Designing an antibody Fv against a Paracoccaceae GST C-terminal domain-containing protein

This site poses a mixed chemical problem. Its largely helical surface puts aromatic and aliphatic side chains, which favor burial, next to charged ones, which need water or a polar partner. The target is a GST C-terminal domain-containing protein from Paracoccaceae. All structures and outcomes here are computed, with no assay behind them.

Target sequence: MDARINFVLTELEAPLWMAARHSFVLPEDRRHPEIKPWLKDDFRDAGQRFTRLLDGAQFLAGDTFTIADIVAGHTIGWSIVAKFDPSDELKAYLRNLSDRPAWQRARAD

Starting Fv: VH: DVQLQESGPGLVKPSQSLSLTCTVTGYSNTYGYLWNWIRQFPGNELEWMGYIYFNRGVDYNPSLKSRISITRDTSKNQFFLQLNPVTTEDTATYYCARLDILTVIFDYWGQGTLVTVSA VL: DIKMTQSPSLMSASPGEKVTMTCSASSSGNFMYWYQQKPRSSPKPWIYLTDKLASGVPARFSGSGSGTSYSLTISSMEAEDAATYYCQQHDEDTETFGAGTKLEIK

A model of the two together, with the target as the first chain:
């Protein structure tokens, strides 16, 4: 696995997972939802690194759509649901993924 | 093919509990989807009520937070709404709906079940 | 949080007519989502990510907009397009729907 792809999938998702843990996954008496602003900052920073690694390519592996793009697209979609503020570059990447036939087949399955 | 179907009583008395079941058929993968309850009032206004994610994580509309519970039984591919207590203002058609995190749209809806809250 | 205004609340169009309806949000959002609902039926996904057509939606439909102002357009009205259309956005603490635009065939 490309170390860049693995770094992005772990770093981009981690702030969202931590926000979810403290919003609705952990037992209510263990939640600290007040950390969400810090996690939004972390997500923004990770998003900038994601954009640099993508370097204008359509897909994380270059010109080939792979499962890494499914995971990245899921992460960016979750950021919208969770009310994080993805950059215009992340939103453009998500929009382009949603046009792919392989993406739509994965969604139907 | 994915299908959602609401079931439960159509008539509930004020101050009692409303309980509904959504049965999901045709697909059982829960990753990447949020399982929602949405209701439509007699004036056609739609209100998102809440969702459950990954069996135990829930998020609720703040206006309902004191009265609502959403749970899921993955072994039966079902999720549940409980609203307690209800008033006549809770009379609505109740839908269960799936949100696909990849497209961020409610892509499958049940047929809806009318619940009337009346003395 | 976001207050959504759909305009007009009711409109009519003859077959072949161009139809445009709008959805305005009180604050800037990420994307706009649209649903079609016919009587005695549940809402159907229609347009997602502002301008992407959901599966099975005819090519005469389109979506556009950004920031606080979004539109759904039908290039040439057909009788089957008579329905109520709802816009929706993901809001800070909730999912917010517009009040709907009812589109009738003349």

Numbering is sequential along each chain. Each candidate is built on and compared with the baseline, the best design so far.

Heavy G32Y + G57S is predicted to leave binding unchanged. Both glycines only graze the target, whereas heavy Y32 packs on target R107 and heavy S57 on target F24. Other packing disappears, including heavy L34 against target W78, so gains and losses may cancel. The starting design remains the baseline.

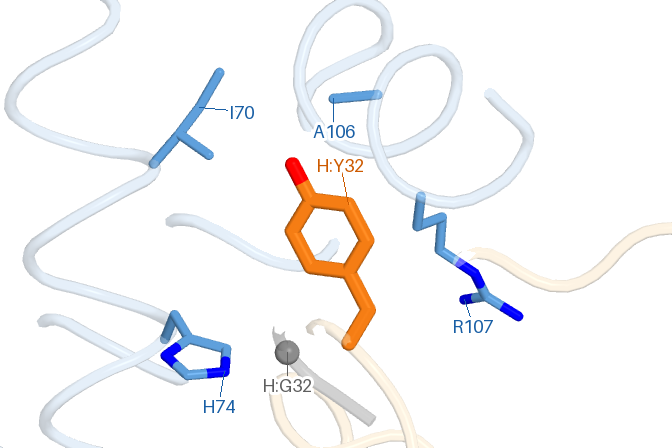
Heavy G32Y near target H74 and R107, with the old side chain gray, the new one orange and target residues blue. The close-ups each come from a single predicted structure, whose polar contacts are dashed; the text counts only contacts that most of the models share.

Light T94D likely leaves the Fv about as potent as the baseline. An acid near target K83 might form a salt bridge, but the aspartate only brushes that lysine, as the threonine does. It is not kept.

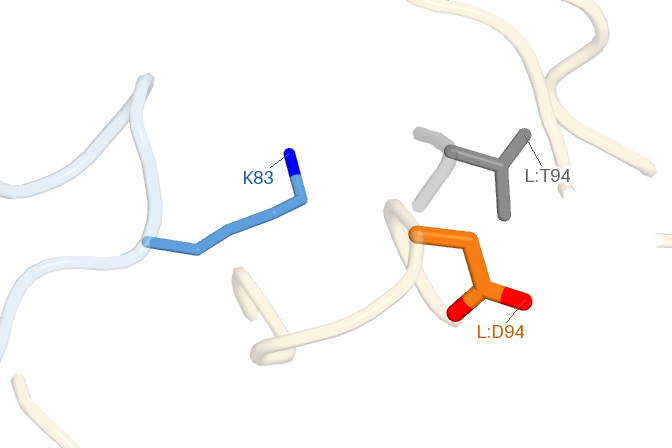
Light T94D beside target K83.

With heavy V104L, predicted binding improves greatly. Both side chains pack on target I80, but leucine reaches farther and plausibly fills this hydrophobic space better. Contacts also shift elsewhere: heavy Y51 gains a hydrogen bond to the backbone of target V81, and heavy R56 packs on target W78. This becomes the baseline.

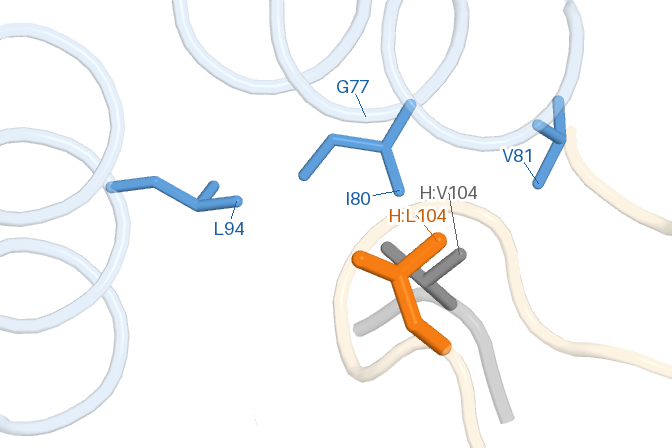
Heavy V104L among target G77, I80, V81 and L94.

Given heavy R56G + I101L, the candidate is expected to fall short of the baseline. Glycine gives up the arginine's salt bridge to target E13 and its packing on target W17 and W78. Leucine keeps the isoleucine's contacts with target H74, G77 and W78. The arginine's removal looks the likelier cause, though the pair does not isolate it. Neither is kept.

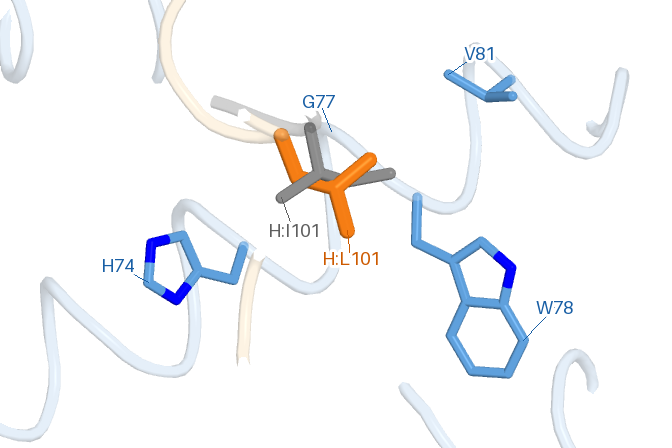
Heavy I101L against target H74, G77, W78 and V81.

With heavy G32S + light D91G in place, the Fv appears in the model to underperform the baseline badly. Before and after, these positions hardly reach target H74 and K83, respectively. Elsewhere, heavy Y53 loses a hydrogen bond to target H74 and heavy R56 loses its salt bridge. Removing one glycine and adding another could disturb the loops, but the direct contacts explain little. The baseline stands.

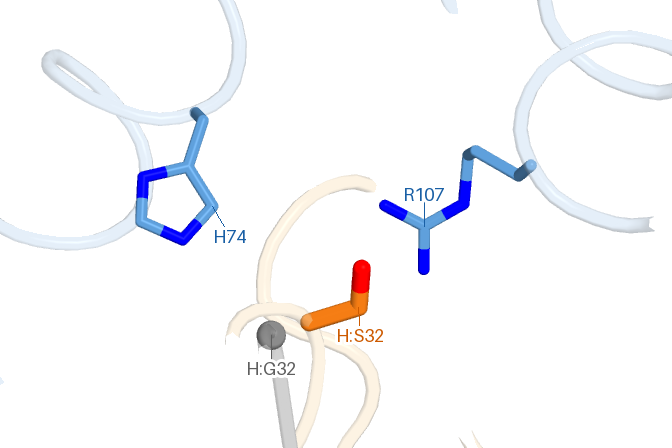
Heavy G32S near target H74 and R107.

Judged against the baseline, heavy R56G + G57I confers weaker predicted binding. Isoleucine turns a glancing contact into packing on target W17, A20, F24 and W78, while heavy G56 has no steady contact. The added hydrophobic surface apparently fails to make up for the arginine, or is itself an awkward fit. The pair is dropped.

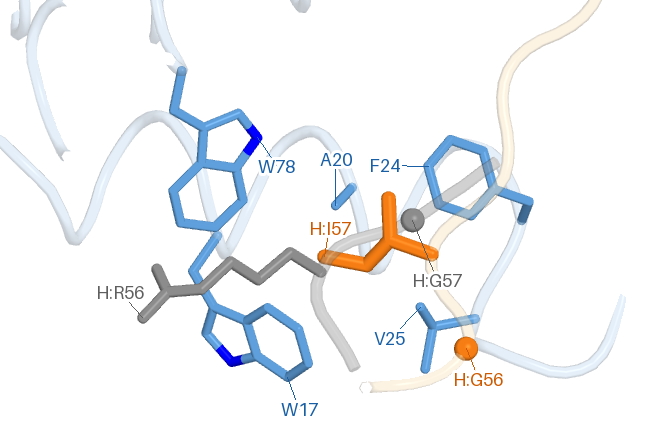
Heavy R56G + G57I near target W17, A20, F24 and W78, with the old binder laid onto the new pose.

Heavy G57A + I101L is predicted to strengthen binding. Alanine adds a methyl group against target W78, and leucine again covers target H74, G77 and W78. Heavy Y51 now hydrogen-bonds to target W78 instead of V81, and heavy Y60 packs on target F24. Heavy R56 loses its salt bridge, so that bridge seems dispensable in this arrangement. Neither mutation can take sole credit, and both enter the baseline.

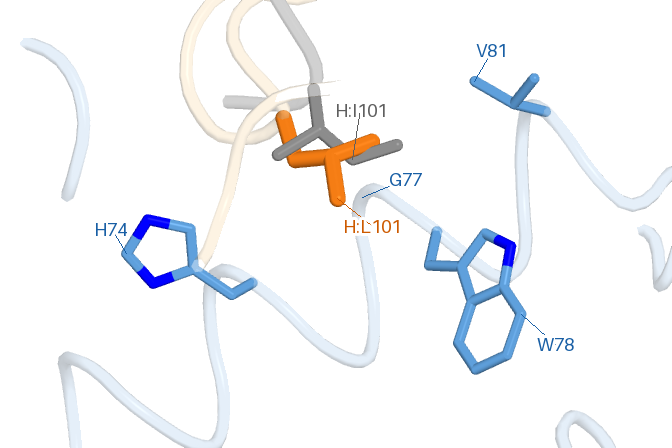
Heavy I101L beside target H74, G77, W78 and V81.

Heavy Y27H + light E95Q likely makes the Fv less potent. Heavy Y27 has only a faint contact with target D109, which histidine loses. Glutamine resembles light E95 in shape but lacks the charge for its salt bridge to target K83, and light T94 also loses its backbone hydrogen bond there. Weaker pairing with the lysine is the plausible cost. Both are discarded.

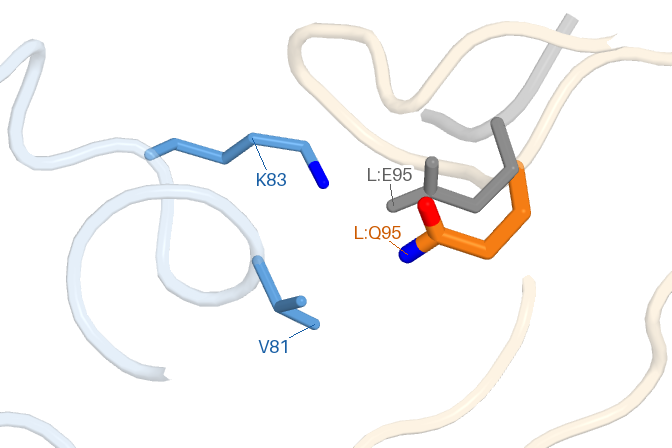
Light E95Q near target V81 and K83.

For heavy G32H + light K52W, predicted binding deteriorates sharply. Histidine gains packing and a hydrogen bond with target H74. Tryptophan packs on target R95 and D99, removing the lysine's like-charge encounter with the former but also its salt bridge with the latter. That bridge may matter more than the repulsion, although the histidine could share the blame. The baseline is unchanged.

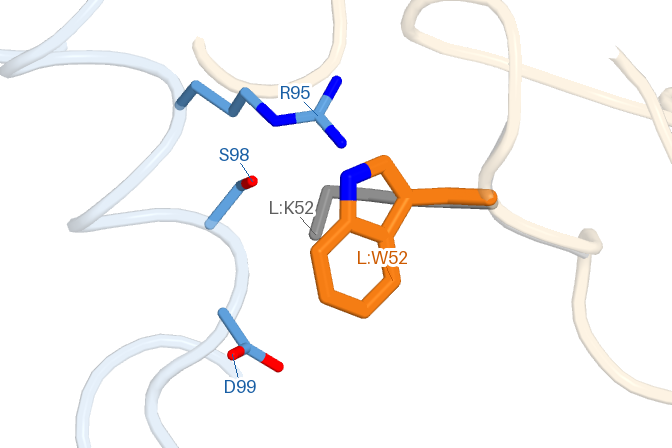
Light K52W beside target R95, S98 and D99.

Given heavy L102Y + light L49D, the candidate is expected to fall far short of the baseline. Originally, heavy L102 packs on target G73 and H74, and the backbone of light L49 hydrogen-bonds to target R95. The model cannot place the mutant reliably, so its contacts cannot be read. A ring too bulky for the helix surface is one possible reason. Neither mutation survives.

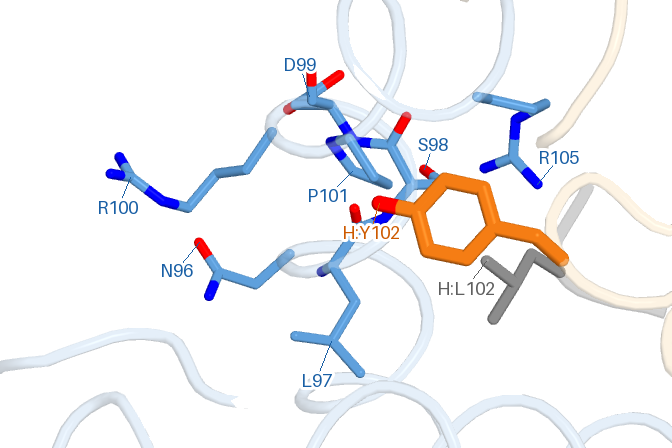
Heavy L102Y with target L97, S98, D99, P101 and R105, the variant laid onto the earlier design's pose.

With heavy Y53D + Y60V, the modelled Fv underperforms the baseline by a wide margin. The tyrosines pack on target W78 and F24, respectively, and neither shorter replacement holds a contact. Heavy Y51 also loses its hydrogen bond to target W78. This aromatic patch probably needs the broad surfaces that rings supply, so both tyrosines stay.

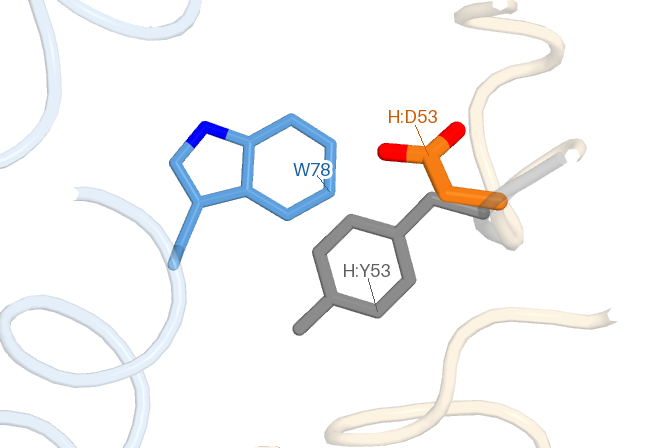
Heavy Y53D beside target W78.

Against the baseline, heavy D59L + light T94A confers no clear change in predicted binding. Leucine packs on target A82 and K83, where the aspartate only skims target F24 and V81. Light A94 retains the hydrogen bond to target K83, which makes sense because it comes from the backbone. Neither is carried forward.

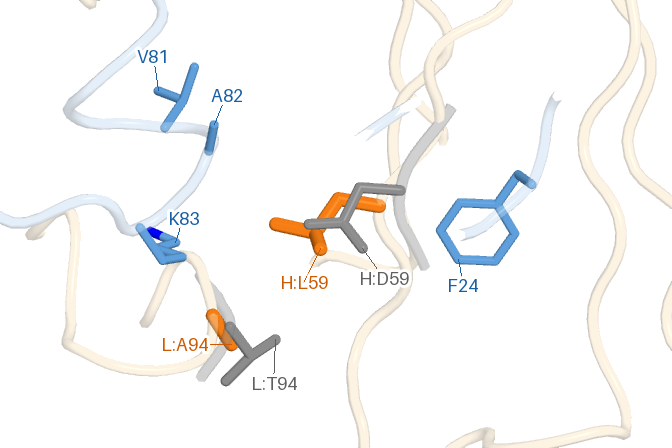
Heavy D59L + light T94A near target F24, V81, A82 and K83.

Heavy L102I leaves predicted binding essentially unchanged. Isoleucine keeps the packing on target G73 and H74 and adds target L94, S98 and W103. Heavy Y33 also gains a hydrogen bond to target R107, and heavy K65 packs on target F24. A longer contact list need not mean a better fit, and leucine stays.

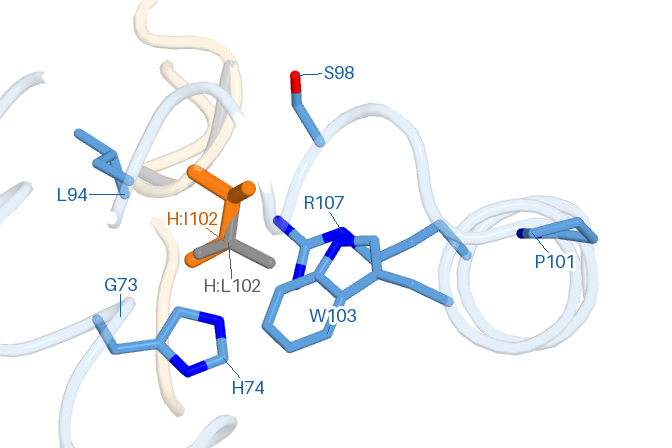
Heavy L102I among target G73, H74, L94, S98 and W103.

Heavy R56G + light H90D likely makes the Fv more potent. In this baseline the arginine merely brushes target V25, as does glycine, so removing it may cost less than before. Aspartate keeps the histidine's packing on target I80 and adds a salt bridge to target K83. That bridge is an appealing explanation, though it is not isolated. Both mutations join the baseline.

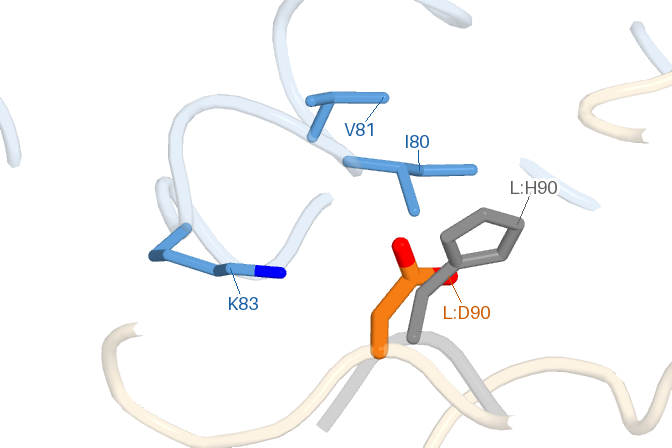
Light H90D beside target I80, V81 and K83.

With heavy Y60V + D100Y, predicted binding deteriorates. Valine again loses the packing on target F24. Heavy Y100 packs on target H74 and R107 but gives up the aspartate's salt bridge to that arginine, and heavy Y33 loses its hydrogen bond there too. Either mutation could be responsible, and neither is kept.

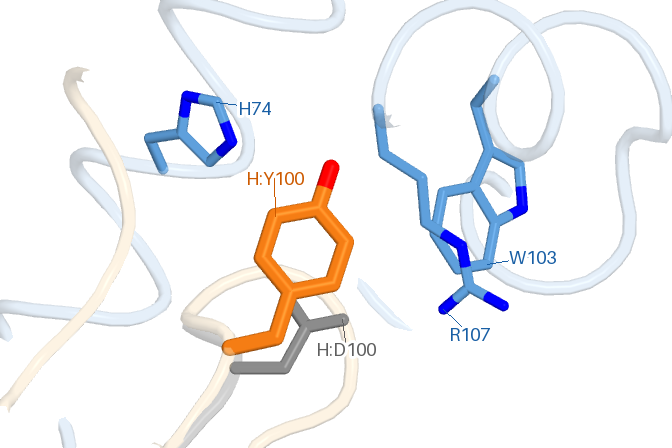
Heavy D100Y near target H74, W103 and R107.

Given heavy L101K + light D90F, the candidate is expected to fall far below the baseline. Lysine keeps only target W78 from the leucine's contacts and brings a charge to a largely nonpolar spot. Phenylalanine packs on target I80 and V81 but cannot pair with target K83, which also loses its hydrogen bond to the light D91 backbone. Both look chemically mismatched, and both are dropped.

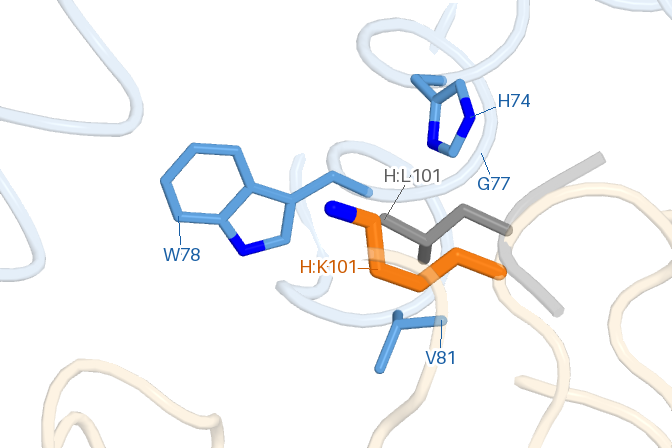
Heavy L101K against target H74, G77, W78 and V81.

The best design overall carries heavy R56G + G57A + I101L + V104L and light H90D. It is predicted to bind far better than the start, with a confidently modelled interface.

Final Fv: VH: DVQLQESGPGLVKPSQSLSLTCTVTGYSNTYGYLWNWIRQFPGNELEWMGYIYFNGAVDYNPSLKSRISITRDTSKNQFFLQLNPVTTEDTATYYCARLDLLTLIFDYWGQGTLVTVSA VL: DIKMTQSPSLMSASPGEKVTMTCSASSSGNFMYWYQQKPRSSPKPWIYLTDKLASGVPARFSGSGSGTSYSLTISSMEAEDAATYYCQQDDEDTETFGAGTKLEIK

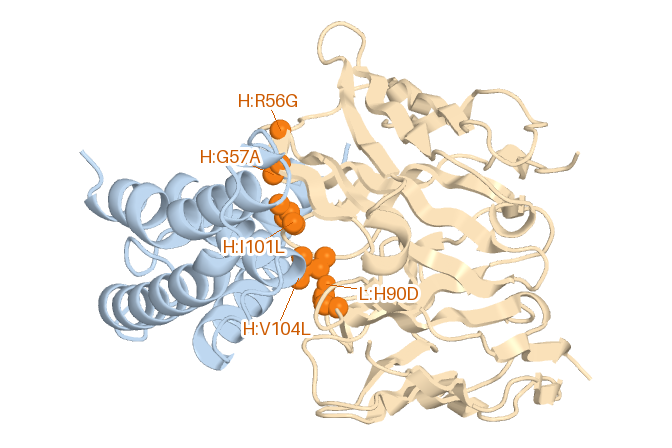
The final complex, with the target pale blue, the binder pale orange and side chains that differ from the start as orange spheres.

The predictions favor an aliphatic center on the target helix running from G73 to V81. That means leucine at heavy 104 against target I80, the only gain traced to a single mutation, with leucine at heavy 101 and leucine or isoleucine at heavy 102. Beside it, they favor tyrosines at heavy 53 and 60 against target W78 and F24, and a small alanine at heavy 57. Around the edge, they favor complementary charges: acids at light 90 and 95 for target K83, aspartate at heavy 100 for target R107, and lysine at light 52 for target D99. Light D51 also pairs with target R95, although it is never varied.

Though drawn mostly from paired mutations, the predictions argue against putting charge at heavy 101, a ring at heavy 102 or shorter side chains in place of those tyrosines, and against trading the edge salt bridges for aromatic packing.